The target is an HNH nuclease domain-containing protein, or one domain of it: MKYAKPKRINQVSKKRQEDNEIYKVIRQEFLSKEYNQKCFIEQCNKQATTIEHTRGRVGYADDWARENGITLFLDVRFWKPCCLEHNLELERNPELSKQYQLSRIHGGKKE

The starting binder is a nanobody: EVQLVESGGGVVQPGGSLRLSCVASRITIDDNAMAWYRQTPGNQRDWLATINGRGIAKYADSVKGRFTVSRDNAKNTVYLQMNSLRPEDTALYYCRDFVPGYWGQGTLVTVSS

A model of the two together, with the target as the first chain:
Amino acid sequence: MKYAKPKRINQVSKKRQEDNEIYKVIRQEFLSKEYNQKCFIEQCNKQATTIEHTRGRVGYADDWARENGITLFLDVRFWKPCCLEHNLELERNPELSKQYQLSRIHGGKKE
Amino acid sequence: EVQLVESGGGVVQPGGSLRLSCVASRITIDDNAMAWYRQTPGNQRDWLATINGRGIAKYADSVKGRFTVSRDNAKNTVYLQMNSLRPEDTALYYCRDFVPGYWGQGTLVTVSS
């Protein structure tokens, strides 16, 4: 398509498409690690079946990540193993998200 | 200290082939996904291929069908076989792991007549 049409935009950028392909490869490996078998939420004993992106998925965590093209989506430093229930709850419960020092929208540093 | 060391770069004519190697030290790659990237001056590093610990690989569209990533865990080494090379493949090639996320120093590939 040589000219994008404004009202039917369902395409993702090349970078996001590539990040999704990388994600497909490394997601299952991350969740298969012995130390990632349980949900990271304290007192939760459910099996982790998803990844909580604790600094969000958009942007870069720091200058090192930006220089190397490592988006927050794939910055494994900030991945935590999570059960589906808590993964969904963290989206809708700002107090729980704050308790774990998470960013829900943008990457950022926490002290 | 963990090191990833790339080798196998060089000068090759268009249509040629090269095999790059990345040898890890002080970390085993057995359970780690590994990837190849490349970089031209003034640009971010571009992803090329990733291979997980079970040998499942994915490729960027620009190299799919021409490049093949593989691993030999006994040698603690990951490879990038590059076929049908083009001038636009000229770049510094890096390997990396994802956890914790080390990079090699890079090996230069120049595709030129």

Residues are numbered sequentially along each chain, with no antibody numbering scheme. Every structure and binding outcome here is computed, not measured.

The site on the target is largely helical. One helix presents the hydrophobic I22, V25 and I26 among the acidic E18, E21 and E29, with K33 in the loop beyond. A second stretch runs from Y60 through W64, N68 and I70 to L74, D75 and V76.

The starting nanobody meets the first helix with W47, T50, N52, K58 and F98, while its backbone at positions 31 to 33 and 53 hydrogen-bonds to target E29 and K33. Its Q44, R45, R96, V99 and W103 meet the second stretch. Each design is built on, and compared with, the best so far, called the template.

## Design 1: positions 31 and 53

Due to two replacements, D to Y at position 31 and G to S at position 53, the predicted interaction is undermined. In the template, the backbone of D31 in CDR1 bonds to target K33, and that of G53 in CDR2 to target E29. The variant cannot be placed reliably. Losing an acid near a lysine could matter, as could losing glycine's flexibility. The template stays.

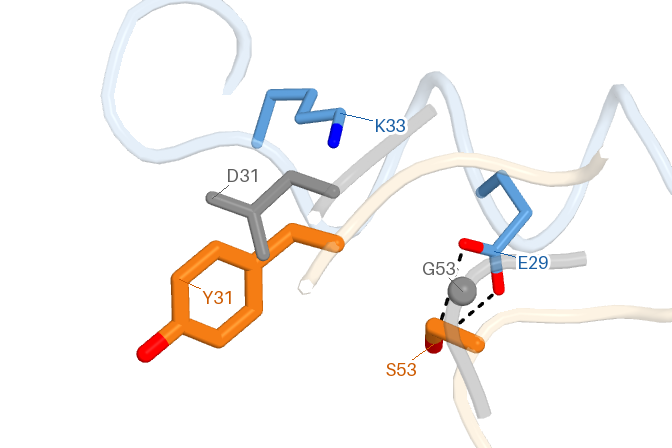
D to Y at position 31 and G to S at position 53 by target E29 and K33, with old side chains gray, new ones orange and target residues blue. The close-ups each come from a single predicted structure, whose polar contacts are dashed; the text counts only contacts that most of the models share.

## Design 2: positions 31, 98 and 101

Replacing D with G at position 31, F with G at position 98 and G with T at position 101 strongly disfavors predicted binding. No dependable pose emerges, and the template is kept. Its F98 in CDR3 rests against target I22 and I26, while its G101 only grazes target W64. Stripping the ring from that hydrophobic patch is a plausible cause, though the other replacements may contribute.

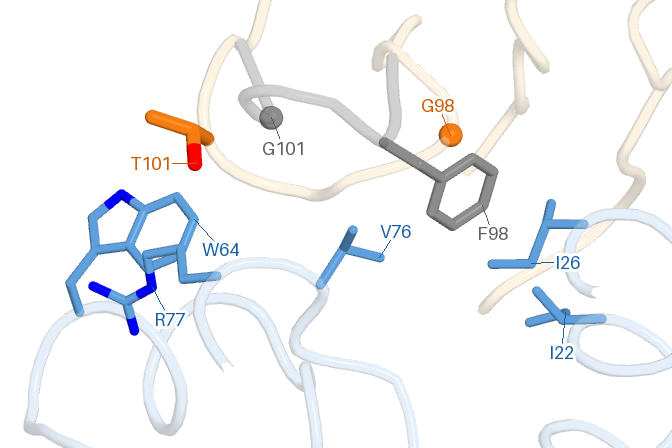
F to G at position 98 and G to T at position 101, overlaid on the template's pose, with target I22, I26, W64, V76 and R77.

## Design 3: positions 51, 96 and 99

The binder is changed from I to A at position 51, R to S at position 96 and V to D at position 99. What follows is a large predicted impairment, with the pose left uncertain. In the template, I51 hardly reaches target V25, but R96 lies against target I70 and V99 against target V76. Shortening one CDR3 side chain and charging the other may spoil that nonpolar packing. Nothing is carried forward.

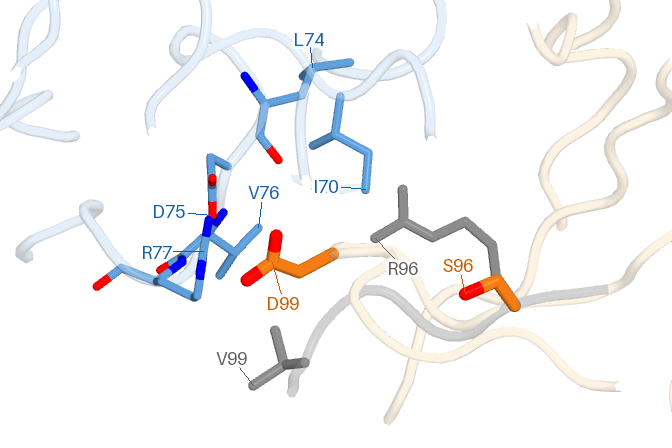
V to D at position 99 and R to S at position 96, overlaid on the template's pose, with target I70 and L74 to R77.

## Design 4: position 32

It is through N to L at position 32 that the binder is modified, and its predicted affinity rises. The backbone of N32 bonds to target E29, whereas L32 only brushes target E29 and K33. The binder also loses D31's backbone bond to K33, A33's packing against I26 and N52's against V25. These contacts do not explain the gain. L32 enters the template.

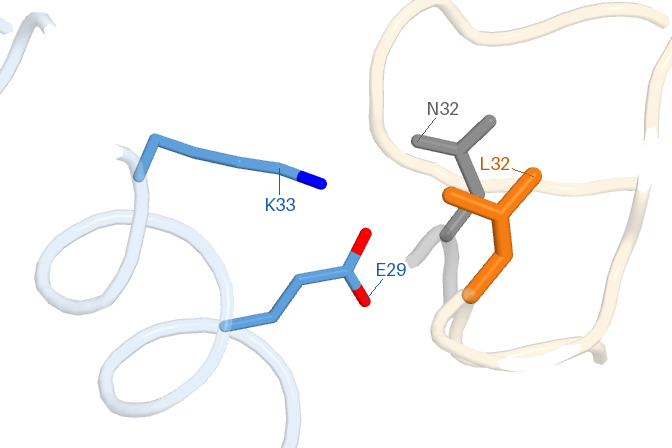
N to L at position 32, with target E29 and K33.

## Design 5: positions 52 and 56

Due to N to S at position 52 and I to T at position 56, the modelled interaction is reinforced. Both sit at the margin of the interface in CDR2. Serine skims target V25 as asparagine does, and neither residue at 56 keeps a lasting contact. The cause is not apparent from the contacts. Both replacements are kept.

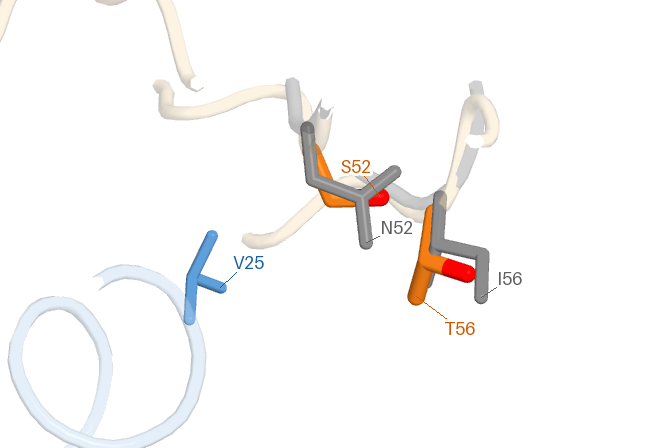
N to S at position 52 and I to T at position 56, with target V25.

## Design 6: position 99

Replacing V with D at position 99 disfavors predicted binding. Aspartate still lies against target V76, but a backbone hydrogen bond between binder R45 and target E67 disappears. A carboxylate pressed against a hydrophobic residue gives up water without gaining a partner, which probably makes valine the better match. The template keeps V99.

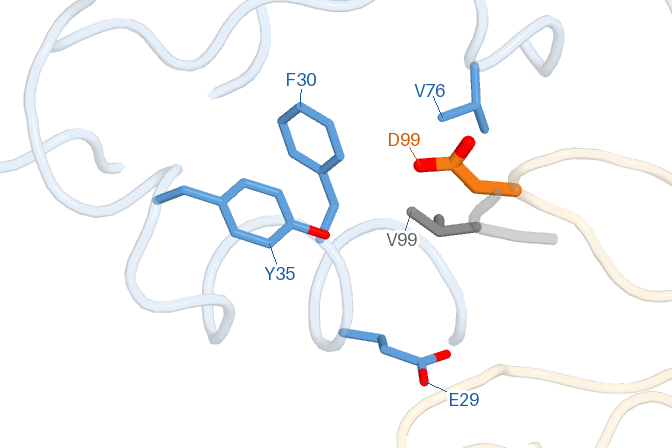
V to D at position 99, with target E29, F30, Y35 and V76.

## Design 7: positions 58 and 99

The binder is changed from K to R at position 58 and V to G at position 99, and predicted binding is greatly impaired. R58 keeps the salt bridge to target E21 and adds packing against target K24 and V25, but brings its positive charge close to that lysine. G99 all but loses target V76, and binder R45 again loses its bond to E67. Repulsion and lost packing may both count. The template stands.

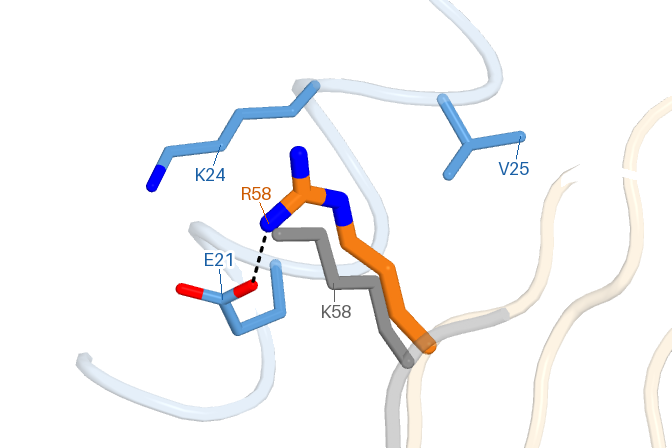
K to R at position 58, with target E21, K24 and V25.

## Design 8: position 101

With G to N at position 101, the binder's predicted affinity falls. The glycine has no lasting contact, and the asparagine only grazes target W64 and I70, while binder R45 loses its backbone bond to target E67. In this setting the amide finds no hydrogen-bond partner on the target, so it may add bulk for little return. The template is unchanged.

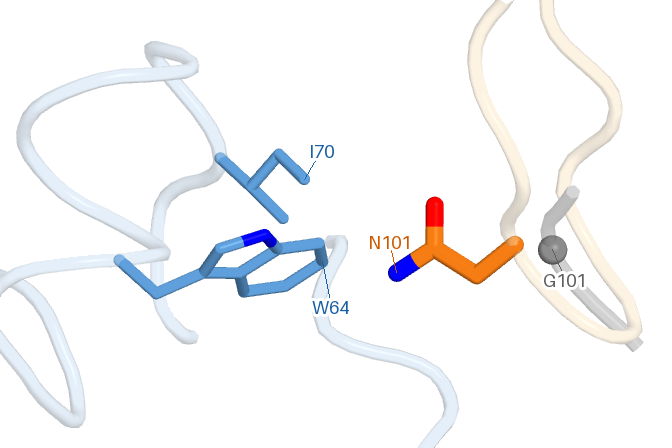
G to N at position 101, with target W64 and I70.

## Design 9: positions 32, 33 and 98

Due to L to E at position 32, A to L at position 33 and F to I at position 98, the predicted interaction is severely undermined. With no trustworthy pose, the reasons are conjecture. E32 puts an acid near target E29, L33 may crowd the spot where the binder's backbone bonds to that residue, and I98 lacks the ring that covers target I22 and I26. None is kept.

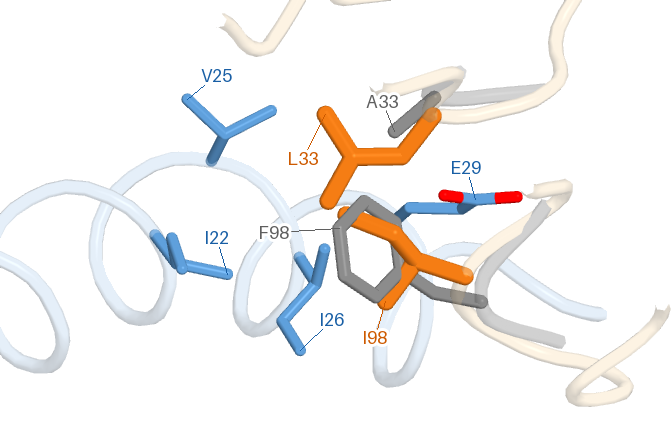
A to L at position 33 and F to I at position 98, overlaid on the template's pose, with target I22, V25, I26 and E29.

## Design 10: positions 32, 50 and 98

Replacing L with H at position 32, T with L at position 50 and F with Y at position 98 favors predicted binding. H32 touches target E29 and K33 as lightly as leucine does, and Y98 preserves the aromatic packing against target I22 and I26. In CDR2, T50 packs against target V25, while the longer L50 also reaches I22. Fuller hydrophobic coverage is an attractive explanation, but no replacement is isolated. All three join the template.

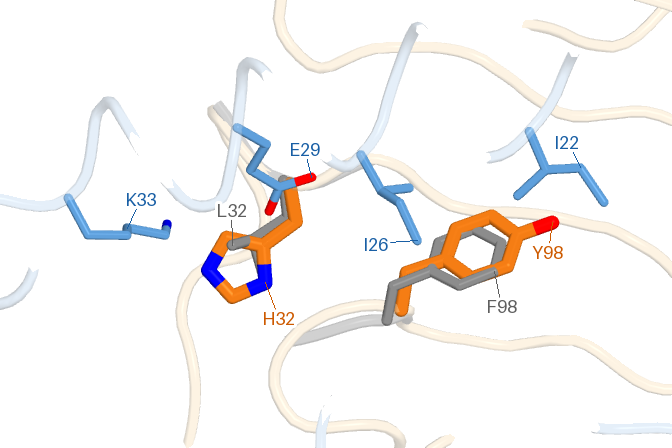
F to Y at position 98 and L to H at position 32, with target I22, I26, E29 and K33.

## Design 11: positions 52 and 101

The binder is changed from S to N at position 52 and G to N at position 101. What follows for predicted binding is enhancement. The restored N52 skims target V25 much as serine does. Unlike in design 8, N101 now hydrogen-bonds to target D75. Binder R45 also trades a hydrogen bond to target N68 for packing against W64 and I70.

The value of N101 therefore seems to depend on whether the surrounding sequence lets it reach a partner, although N52 may share the credit. Both are carried forward.

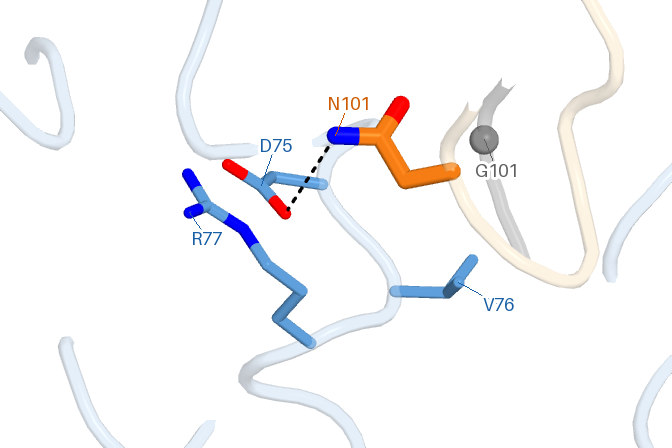
G to N at position 101, with target D75, V76 and R77.

## Design 12: positions 53, 96 and 99

It is through G to E at position 53, R to Q at position 96 and V to T at position 99 that the binder is modified, and its predicted affinity falls sharply. Position 53 has no lasting contact before or after. The template's R96 bonds to the backbone of target L74, whereas the shorter Q96 merely brushes target I70. The more polar T99 loosens its hold on target V76.

Framework contacts rearrange too: binder Q44 gains a bond to target Y60, while binder Q39 loses one to N68. Weaker CDR3 anchoring may be responsible. The template is retained.

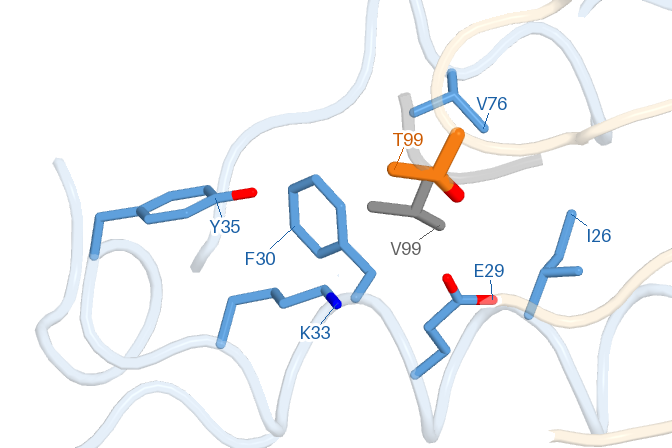
V to T at position 99, with target I26, E29, F30, K33, Y35 and V76.

## Design 13: positions 52 and 53

Due to N to Y at position 52 and G to R at position 53, the modelled interaction is greatly weakened, and no reliable pose is found. The template's N52 only skims target V25 and its G53 makes no lasting contact, yet this need not mean there is room. Two large side chains could crowd the helix or distort the CDR2 turn. Neither is adopted.

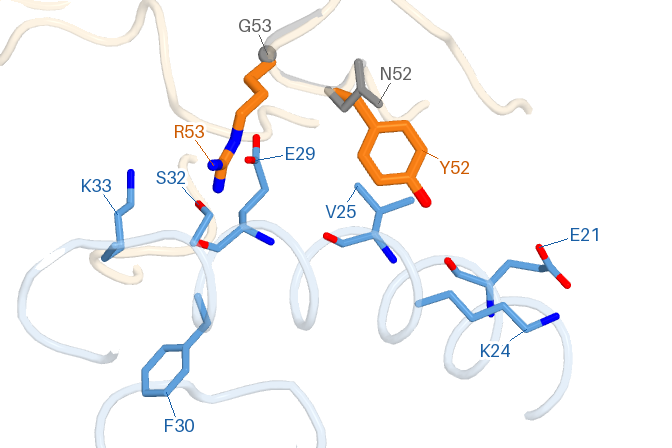
N to Y at position 52 and G to R at position 53, overlaid on the template's pose, with target residues including V25, E29 and K33.

## Design 14: positions 50 and 53

Replacing L with R at position 50 and G with F at position 53 strongly disfavors predicted binding. The pose is again unresolved. Arginine would bring a charge to where leucine covers target I22 and V25, and phenylalanine may strain a turn suited to glycine. The template stays.

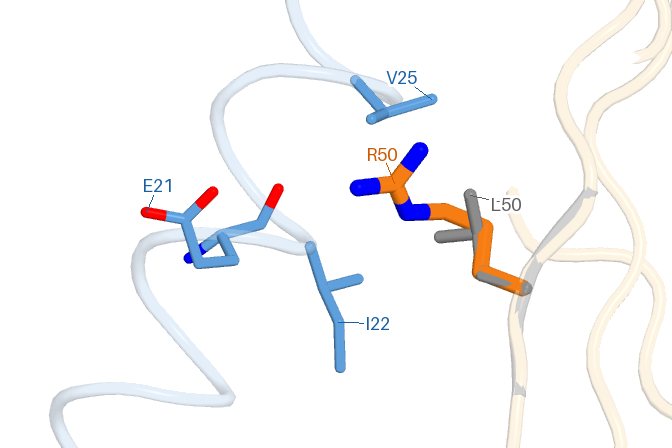
L to R at position 50, overlaid on the template's pose, with target E21, I22 and V25.

## Design 15: position 50

The binder is changed from L to P at position 50, and a large predicted impairment follows. The variant has no convincing placement. Proline probably cannot match leucine's reach to target I22 and V25, and its missing backbone NH may disturb the strand leading into CDR2. L50 remains.

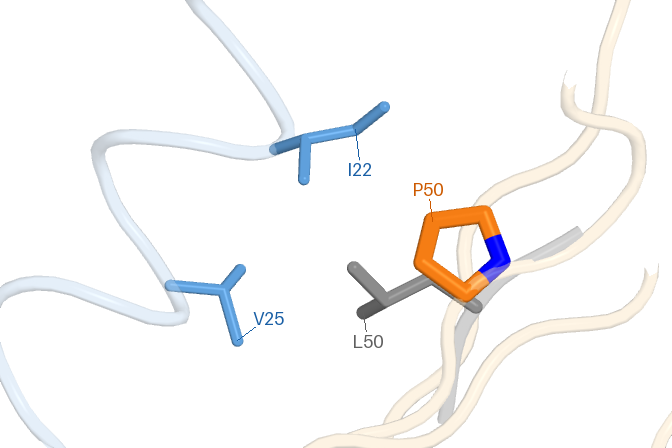
L to P at position 50, overlaid on the template's pose, with target I22 and V25.

## Design 16: positions 32, 98 and 100

With H to N at position 32, Y to F at position 98 and P to Y at position 100, predicted affinity falls steeply. N32 stays marginal beside target E29, and F98 still covers target I22 and I26. Y100 loses proline's light touch on target V76. Binder Q39 and Q44 lose contacts around target N68, though D31, R45 and N52 gain others. Removing proline may loosen CDR3, but the two returns to starting residues could also matter. The template is kept.

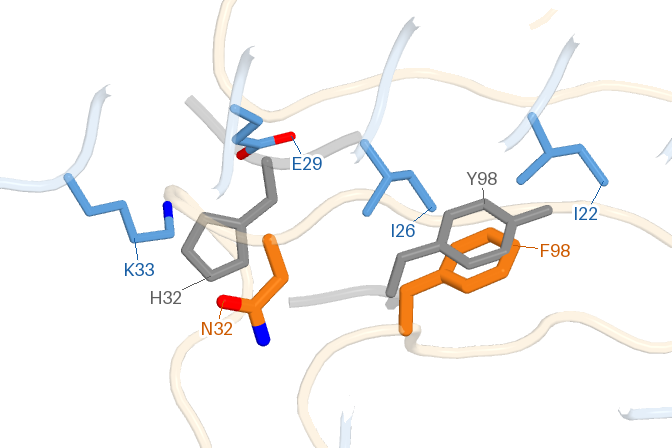
Y to F at position 98 and H to N at position 32, with target I22, I26, E29 and K33.

## What the target wants

The best binder is design 11: EVQLVESGGGVVQPGGSLRLSCVASRITIDDHAMAWYRQTPGNQRDWLALINGRGTAKYADSVKGRFTVSRDNAKNTVYLQMNSLRPEDTALYYCRDYVPNYWGQGTLVTVSS

It differs from the start by H32, L50, T56, Y98 and N101. Its predicted binding is far better, and its interface is modelled with confidence.

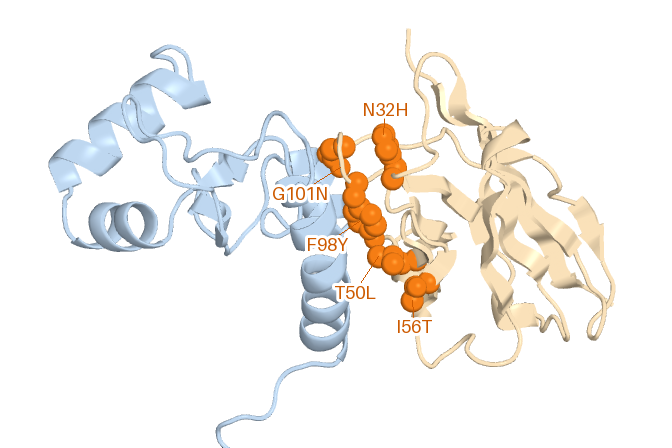
The final complex, with the target pale blue, the binder pale orange and side chains that differ from the start as orange spheres.

The predictions favor hydrophobic cover for target I22, V25 and I26, supplied by leucine at binder position 50 and an aromatic ring at 98, alongside framework W47. They favor valine at 99 against target V76. Framework Q39, Q44, R45 and W103, never varied here, hold the target's W64 to I70 stretch.

Around this core, the favored binder has matched polar partners: D31 and K58 form salt bridges with target K33 and E21, the backbone of A33 bonds to target E29, and R96 bonds to the backbone of target L74. Asparagine at 101 appears useful only when it reaches target D75.

The predictions argue against aspartate at 99 and proline at 50. Less certainly, since these replacements come in combinations, they disfavor losing the ring at 98, shortening R96, putting glycine or threonine at 99, placing arginine at 50 or 58, and replacing G53 or P100.